Designing a small binder for a FecR domain

The target is a FecR protein domain-containing protein from Betaproteobacteria. Its site is mostly beta strand, mixing oily side chains with charged ones. A binder must replace the water around exposed backbone groups and cover nonpolar surface without burying unpaired charges. All structures and outcomes here are computed, and no binder was made or tested.

Target sequence: MRKSWILVLALAFAAPAVANDIGQIKVAKGAVQVEREGKRVPATVGMPVRTADVLVTGADGSAGVTFSDNSLVSVGPNSVFAIDKYRFDSTTHVGEFEGSLRKGKLAAVSGKMVKQTPESMKIRTPSSVMAVRGTEFVVQVDEPAAR

Starting binder, a 94-residue minibinder: GLEIKIDGNKIYIRYDDNEFELEFLDNDPDDIITILWLIDDDKDDDDDDDDEFLDRLLNLFGVDLITFEFYRKNGEYILTVRDDDGDETVFRFQ

Folding the sequences together gives this model.
């Protein structure tokens, strides 16, 4: 009875939808935007990053982001990088990081979740999914031009 | 050195201390280019500042160490490996 009413009320209080910050923009140069909930806003240093955010850079744009597990991601010019999934347990270091590089360039340093579980970080491209067991890497997606 | 293993739609690449697995998706196609650079950097330097390292990461987009270019054409996967001397090796597989 009363526990059921409390659970219903607690759903309204335990909905942490807007408090899911997974990282922070540390560097923003040139034209950099974050697309969130269908709207694009300029990226600024210190701006929190959330799951489902899409980083969009122009020809003179680049961005650097730190994540809760100390992963570092740099998004180069002419790029679209979506953060599809991110979770990290700071006690166990178990987590999941799935991003999509739809075009352009991404450089990354893996963090604590990859040290704990090597396949926990994945980068999707239009044709592939990549899992990395190294510490530093670059991914680039180009149009299928003259090849 | 460089080691490549191919198992169906999965490619495993190891170069020195770096390794990765690439899985091509079964949905498509005609088109796609994925290019990977492996950055061989000293990760054990505990004295590095995170902000300084992010700035260095941004500068790495202009530095090629070793590149791997993957694409699919006519049902064939093509991997081109370019080393730091600019020499290319091309692998073809299904």

Binder strands 3 and 4 pair with target strands, while helix 1 lies across the face bearing target L72. Each step mutates the template, the best binder so far.

Step 1. Binder L36, in strand 4, rests on target M130. What does L36Y do? Prediction: It comes out ahead and becomes the template. Y36 packs against target V138 and pairs with its backbone, while binder L38 gains a backbone hydrogen bond to target E136. The strand appears to settle into a new alignment.

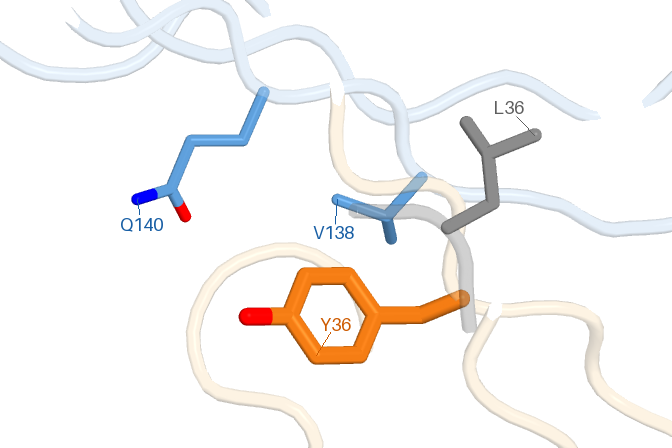
L36Y near target V138 and Q140, with the old binder laid onto the new pose (old side chain gray, new orange, target residues blue). These views use one predicted model apiece and draw its polar contacts as dashes; the text counts only contacts that most of the models share.

Step 2. In strand 3, N18 grazes target R133 to T135 and F20 covers target M130 and V132; loop residue D26 has no steady partner. How do N18M, F20W and D26Q fare? Prediction: They rank lower. M18 finds no lasting contact, Q26 brushes target S127, and W20 keeps only M130. Binder L38 loses its backbone bond. Tryptophan may be too bulky, though it is not tested alone.

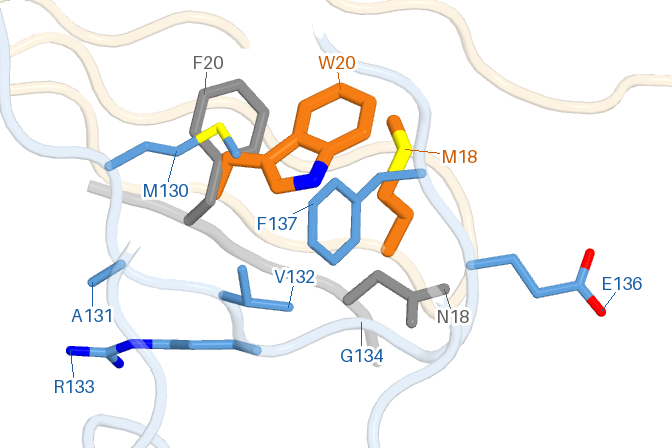
F20W and N18M beside target M130 to G134.

Step 3. Helix residue D51 lies against target V27. What follows from D51Q? Prediction: The design falls behind. Q51 only skims target V27 and K29, and binder L38 loses its backbone bond. Removing a charge near target lysines could matter, but the contacts leave the cause open.

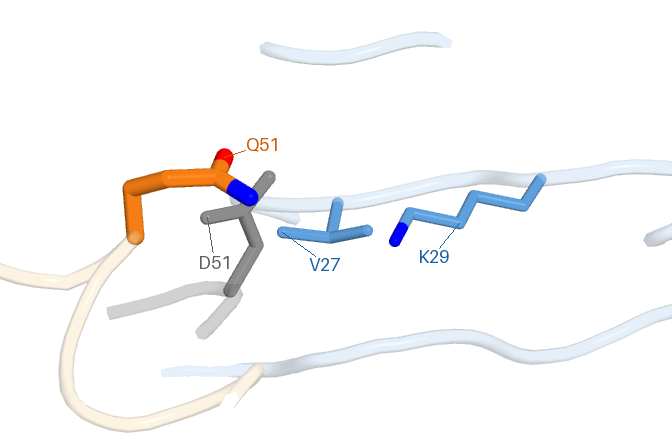
D51Q with target V27 and K29.

Step 4. L38, in strand 4, pairs with target E136 and packs on E136 and F137; helix residue L54 meets target S74. What about L38H with L54S? Prediction: The pair ranks lower. H38 hardly reaches E136, S54 just grazes target V27, and binder L58 loses several contacts. Polar replacements probably cover these surfaces less well than leucine.

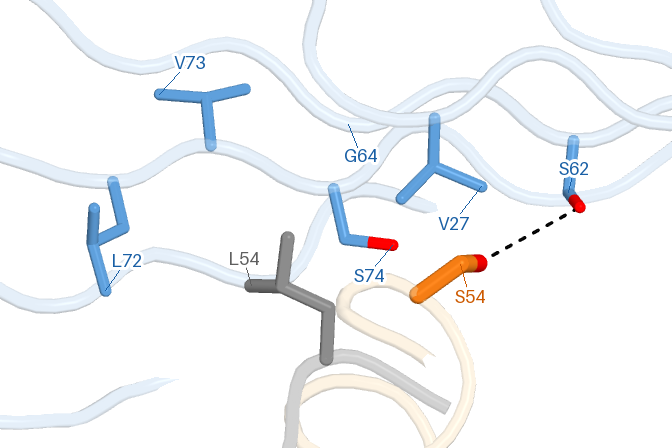
L54S with target V27, L72 and S74.

Step 5. L22, in strand 3, sits on target S128 and M130. How does L22F compare? Prediction: It comes out far behind. F22 keeps only M130, and binder I32 loses its backbone bond to target D142. In these surroundings, the ring may displace strand 4.

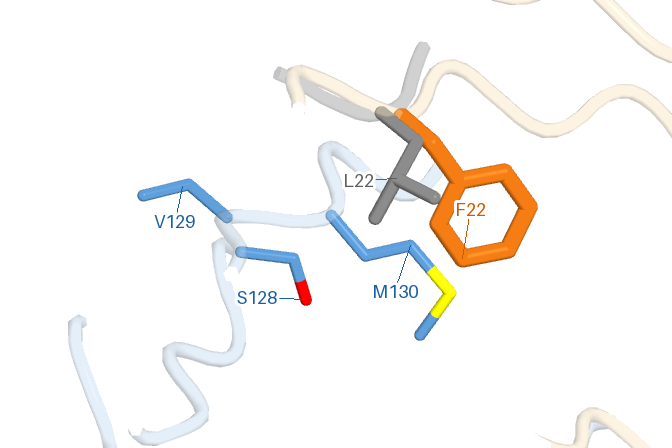
L22F over target S128 to M130.

Step 6. F20 and L22 share target M130, and helix residue L57 touches target A107. Where do F20L, L22I and L57F place the design? Prediction: Lower than the template. L20 keeps only target V132, and I22 only M130. F57 adds target S74, but binder L54 and L58 lose it, so the ring may simply displace its neighbors.

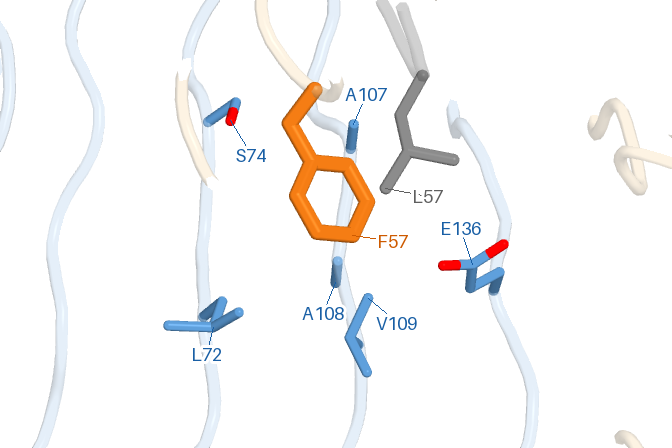
L57F among target L72, S74 and A107.

Step 7. N18 lightly touches target R133 to T135, and helix residue D55 forms a salt bridge with target K29. What comes of N18L and D55E? Prediction: This variant ranks lower. L18 barely meets target V132, E55 has no steady partner, and binder L38 loses its backbone bond. Either mutation could be responsible.

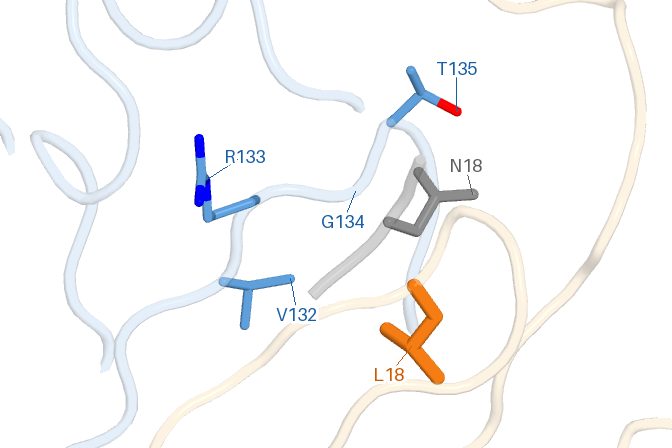
N18L near target V132 to T135.

Step 8. In strand 3, E21 and E23 pair with the backbone of target A131 and V129, with E21 near the like charge of target E119. What is the effect of E21D and E23L? Prediction: The ranking hardly moves. The backbone bonds persist, as does the like charge, suggesting that these side chains matter little.

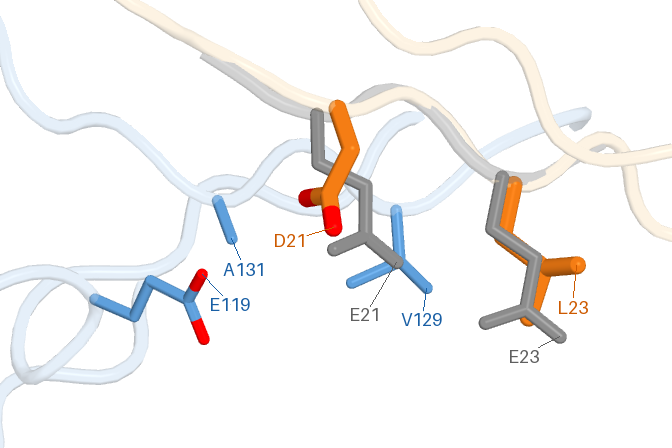
E21D and E23L with target E119, V129 and A131.

Step 9. L22 contacts target S128 and M130, while I33, in strand 4, contacts target T125. What happens with L22F and I33V together? Prediction: The pair comes out ahead and is carried forward. F22 holds both partners, V33 keeps T125, and binder L58 gains target L106. Since L22F alone ranks far lower, the smaller valine plausibly makes room for the ring.

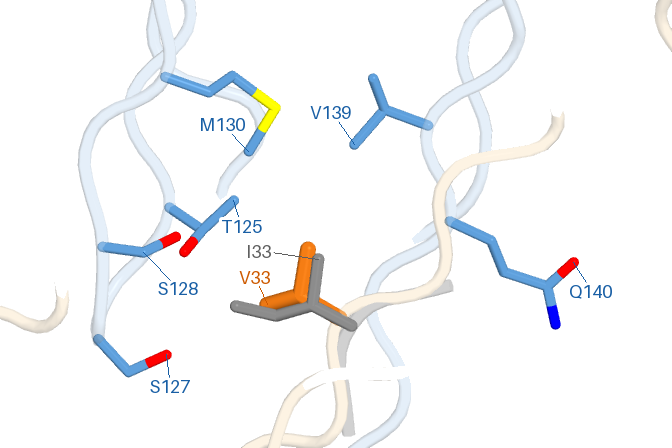
I33V near target T125, S128 and M130.

Step 10. Helix residue F53 packs against target V109 and E136. What does F53Y change? Prediction: It finishes about level, so the template stays. Y53 keeps V109 and hydrogen-bonds to E136, but binder D50 loses its salt bridge to target K26, perhaps offsetting the gain.

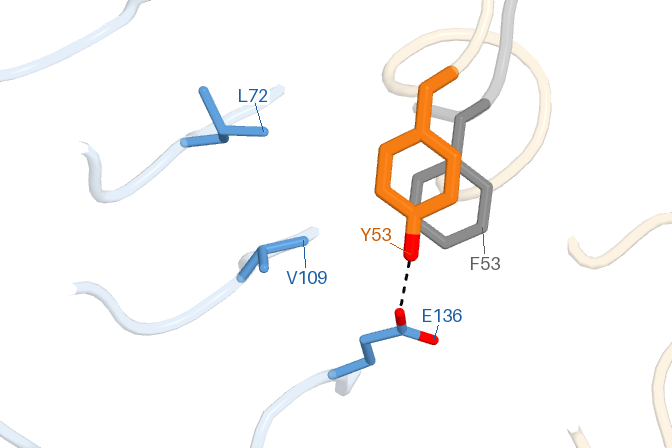
F53Y with target L72, V109 and E136.

Step 11. D55 now only brushes target K29. How does D55E do alone? Prediction: It ranks about the same. The longer side chain forms a salt bridge with K29 while the bridge from binder D50 to target K26 disappears, possibly an even trade.

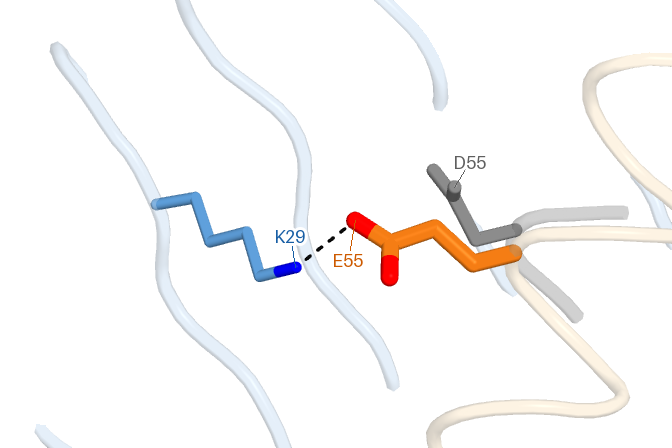
D55E and target K29.

Step 12. E21 pairs with target A131 near target E119, and loop residue D30 touches target P144. What about E21T with D30E? Prediction: There is little difference. T21 keeps the backbone bond without the like charge, and E30 stays on P144. Relieving that repulsion seems to bring little here.

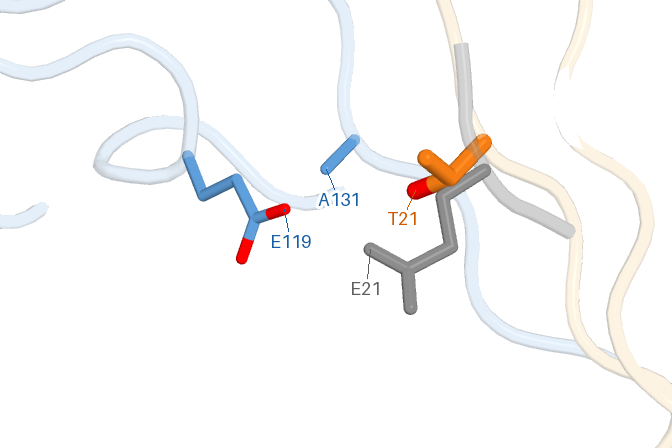
E21T with target E119 and A131.

Step 13. L25, in the loop after strand 3, bonds to the backbone of target S127 and covers target S127 to V129. Where does L25D land? Prediction: Far behind. D25 scarcely touches S127, and binder N27 and P29 let go of target P126. A short, charged side chain probably cannot anchor this loop as leucine does.

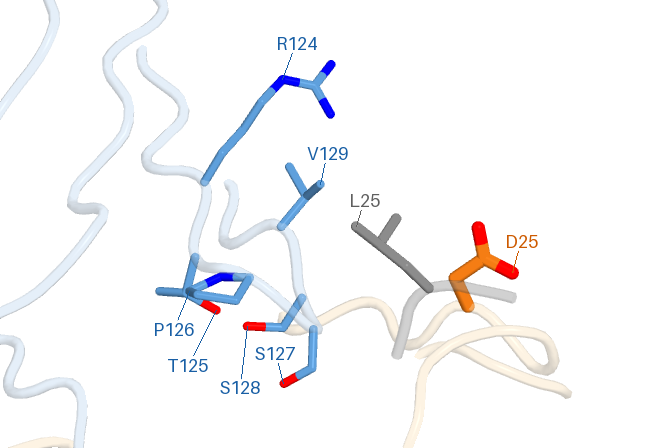
L25D beside target R124 to V129.

Step 14. E19, in strand 3, meets target R133 through backbone pairing, packing and a salt bridge; R72, in strand 5, grazes target S127. How do E19I and R72D fare? Prediction: They rank far lower, and no reliable bound arrangement emerges. Losing the salt bridge is a plausible cause, but the charge reversal at 72 may also contribute.

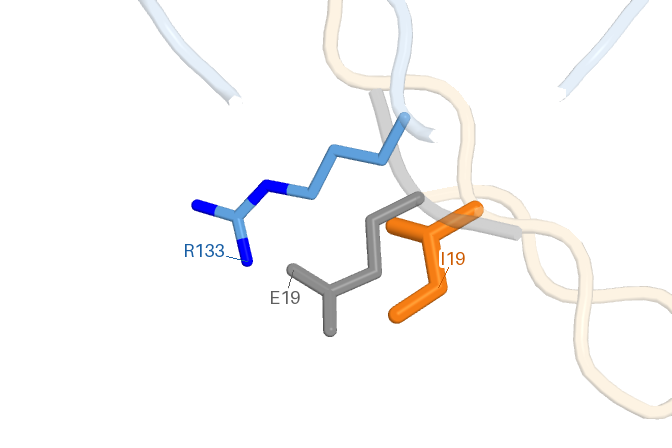
E19I and target R133.

Step 15. D30 rests on target P144 and D51 on target V27. What do D30E and D51Q do together? Prediction: The design holds level. Both contacts survive, though binder D50 loses its bridge to target K26. The cost of D51Q in step 3 apparently depends on context.

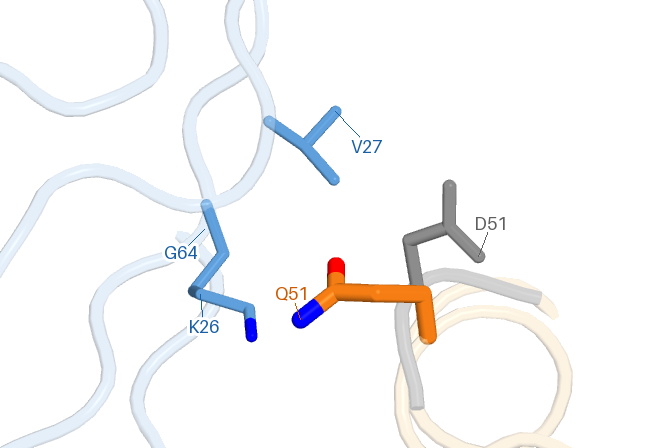
D51Q with target K26, V27 and G64.

Step 16. E21 pairs with target A131, loop residue P29 lies on target P126, and D55 brushes target K29. What results from E21T, P29V and D55E? Prediction: The trio ranks higher and becomes the template. T21 sheds the like charge near target E119, V29 covers target S127 as well as P126, and E55 bridges to K29. Steps 11 and 12 hint that P29V or the combination matters, but P29V is never isolated.

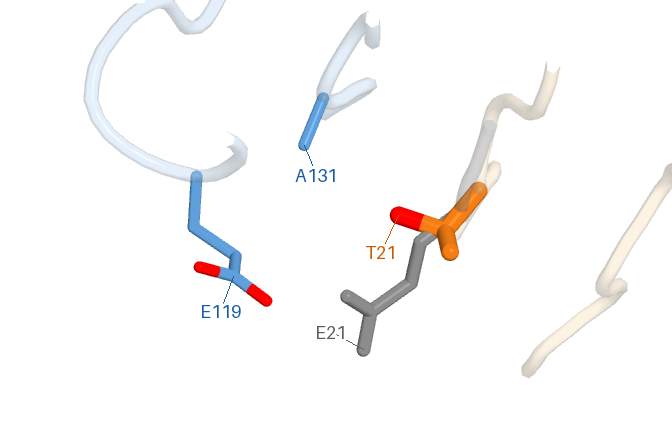
E21T beside target E119 and A131.

Step 17. T21 and T34, in strands 3 and 4, pair with the backbone of target A131 and Q140. What about T21Y and T34Y? Prediction: The result is roughly a tie, and the template stays. The pairing holds, and Y34 adds packing on target Q140 and D142. The main chain seems to do the work at these positions.

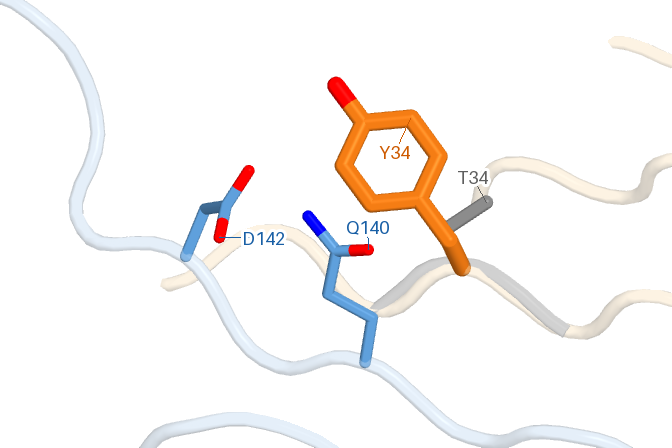
T34Y with target Q140 and D142.

Step 18. F24, in strand 3, skims target S127 and S128, L25 packs on both, and loop residue L60 touches target V138. How do F24L, L25E and L60R compare? Prediction: They come out behind. L24 changes little, E25 keeps its backbone bond and bridges to target R124, and R60 trades V138 for a bridge to target E136. Helix contacts also shift. Exposed ion pairs may not repay the loss of leucine's nonpolar surface.

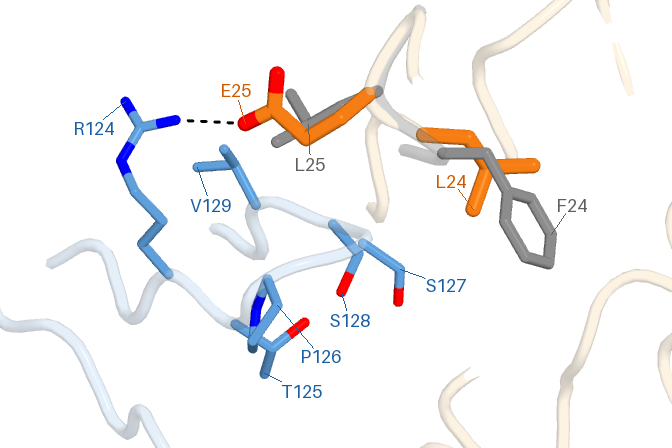
F24L and L25E along target R124 to V129.

The best design comes from step 16 and carries E21T, L22F, P29V, I33V, L36Y and D55E. It ranks far higher than the start, with a confidently predicted interface.

Final binder: GLEIKIDGNKIYIRYDDNEFTFEFLDNDVDDIVTIYWLIDDDKDDDDDDDDEFLERLLNLFGVDLITFEFYRKNGEYILTVRDDDGDETVFRFQ

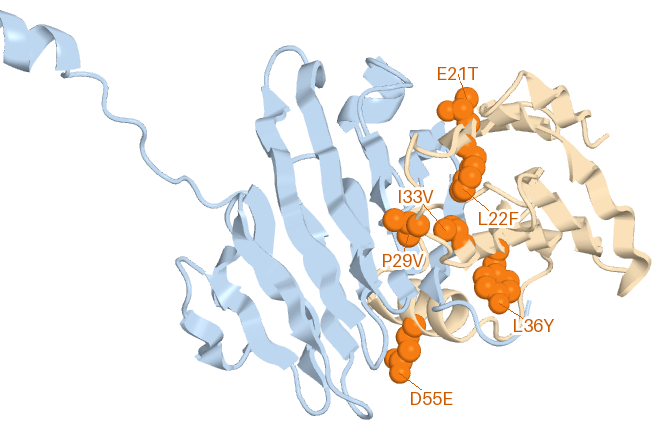
The final complex, target pale blue and binder pale orange, with side chains that differ from the start as orange spheres.

The predictions favor a binder that pairs backbones along both target stretches, S127 to R133 and E136 to D142. Binder positions 21, 23 and 34 tolerate varied side chains while that pairing holds. Tyrosine is favored at 36, against target V138, and phenylalanine at 22, over target M130, when accompanied by valine at 33.

The best-ranked design also keeps F20 on target V132 and leucines at 25, 38, 54, 57, 58 and 60, with the helix covering the face around target S74 and A107. Its glutamates at 19, 55 and 69 meet target R133, K29 and R147, although adding a salt bridge does not by itself raise the ranking. The predictions argue against an acid at 25 and against enlarging 22 without room nearby. Less certainly, since these come with other mutations, they disfavor removing E19 or making the contact leucines polar.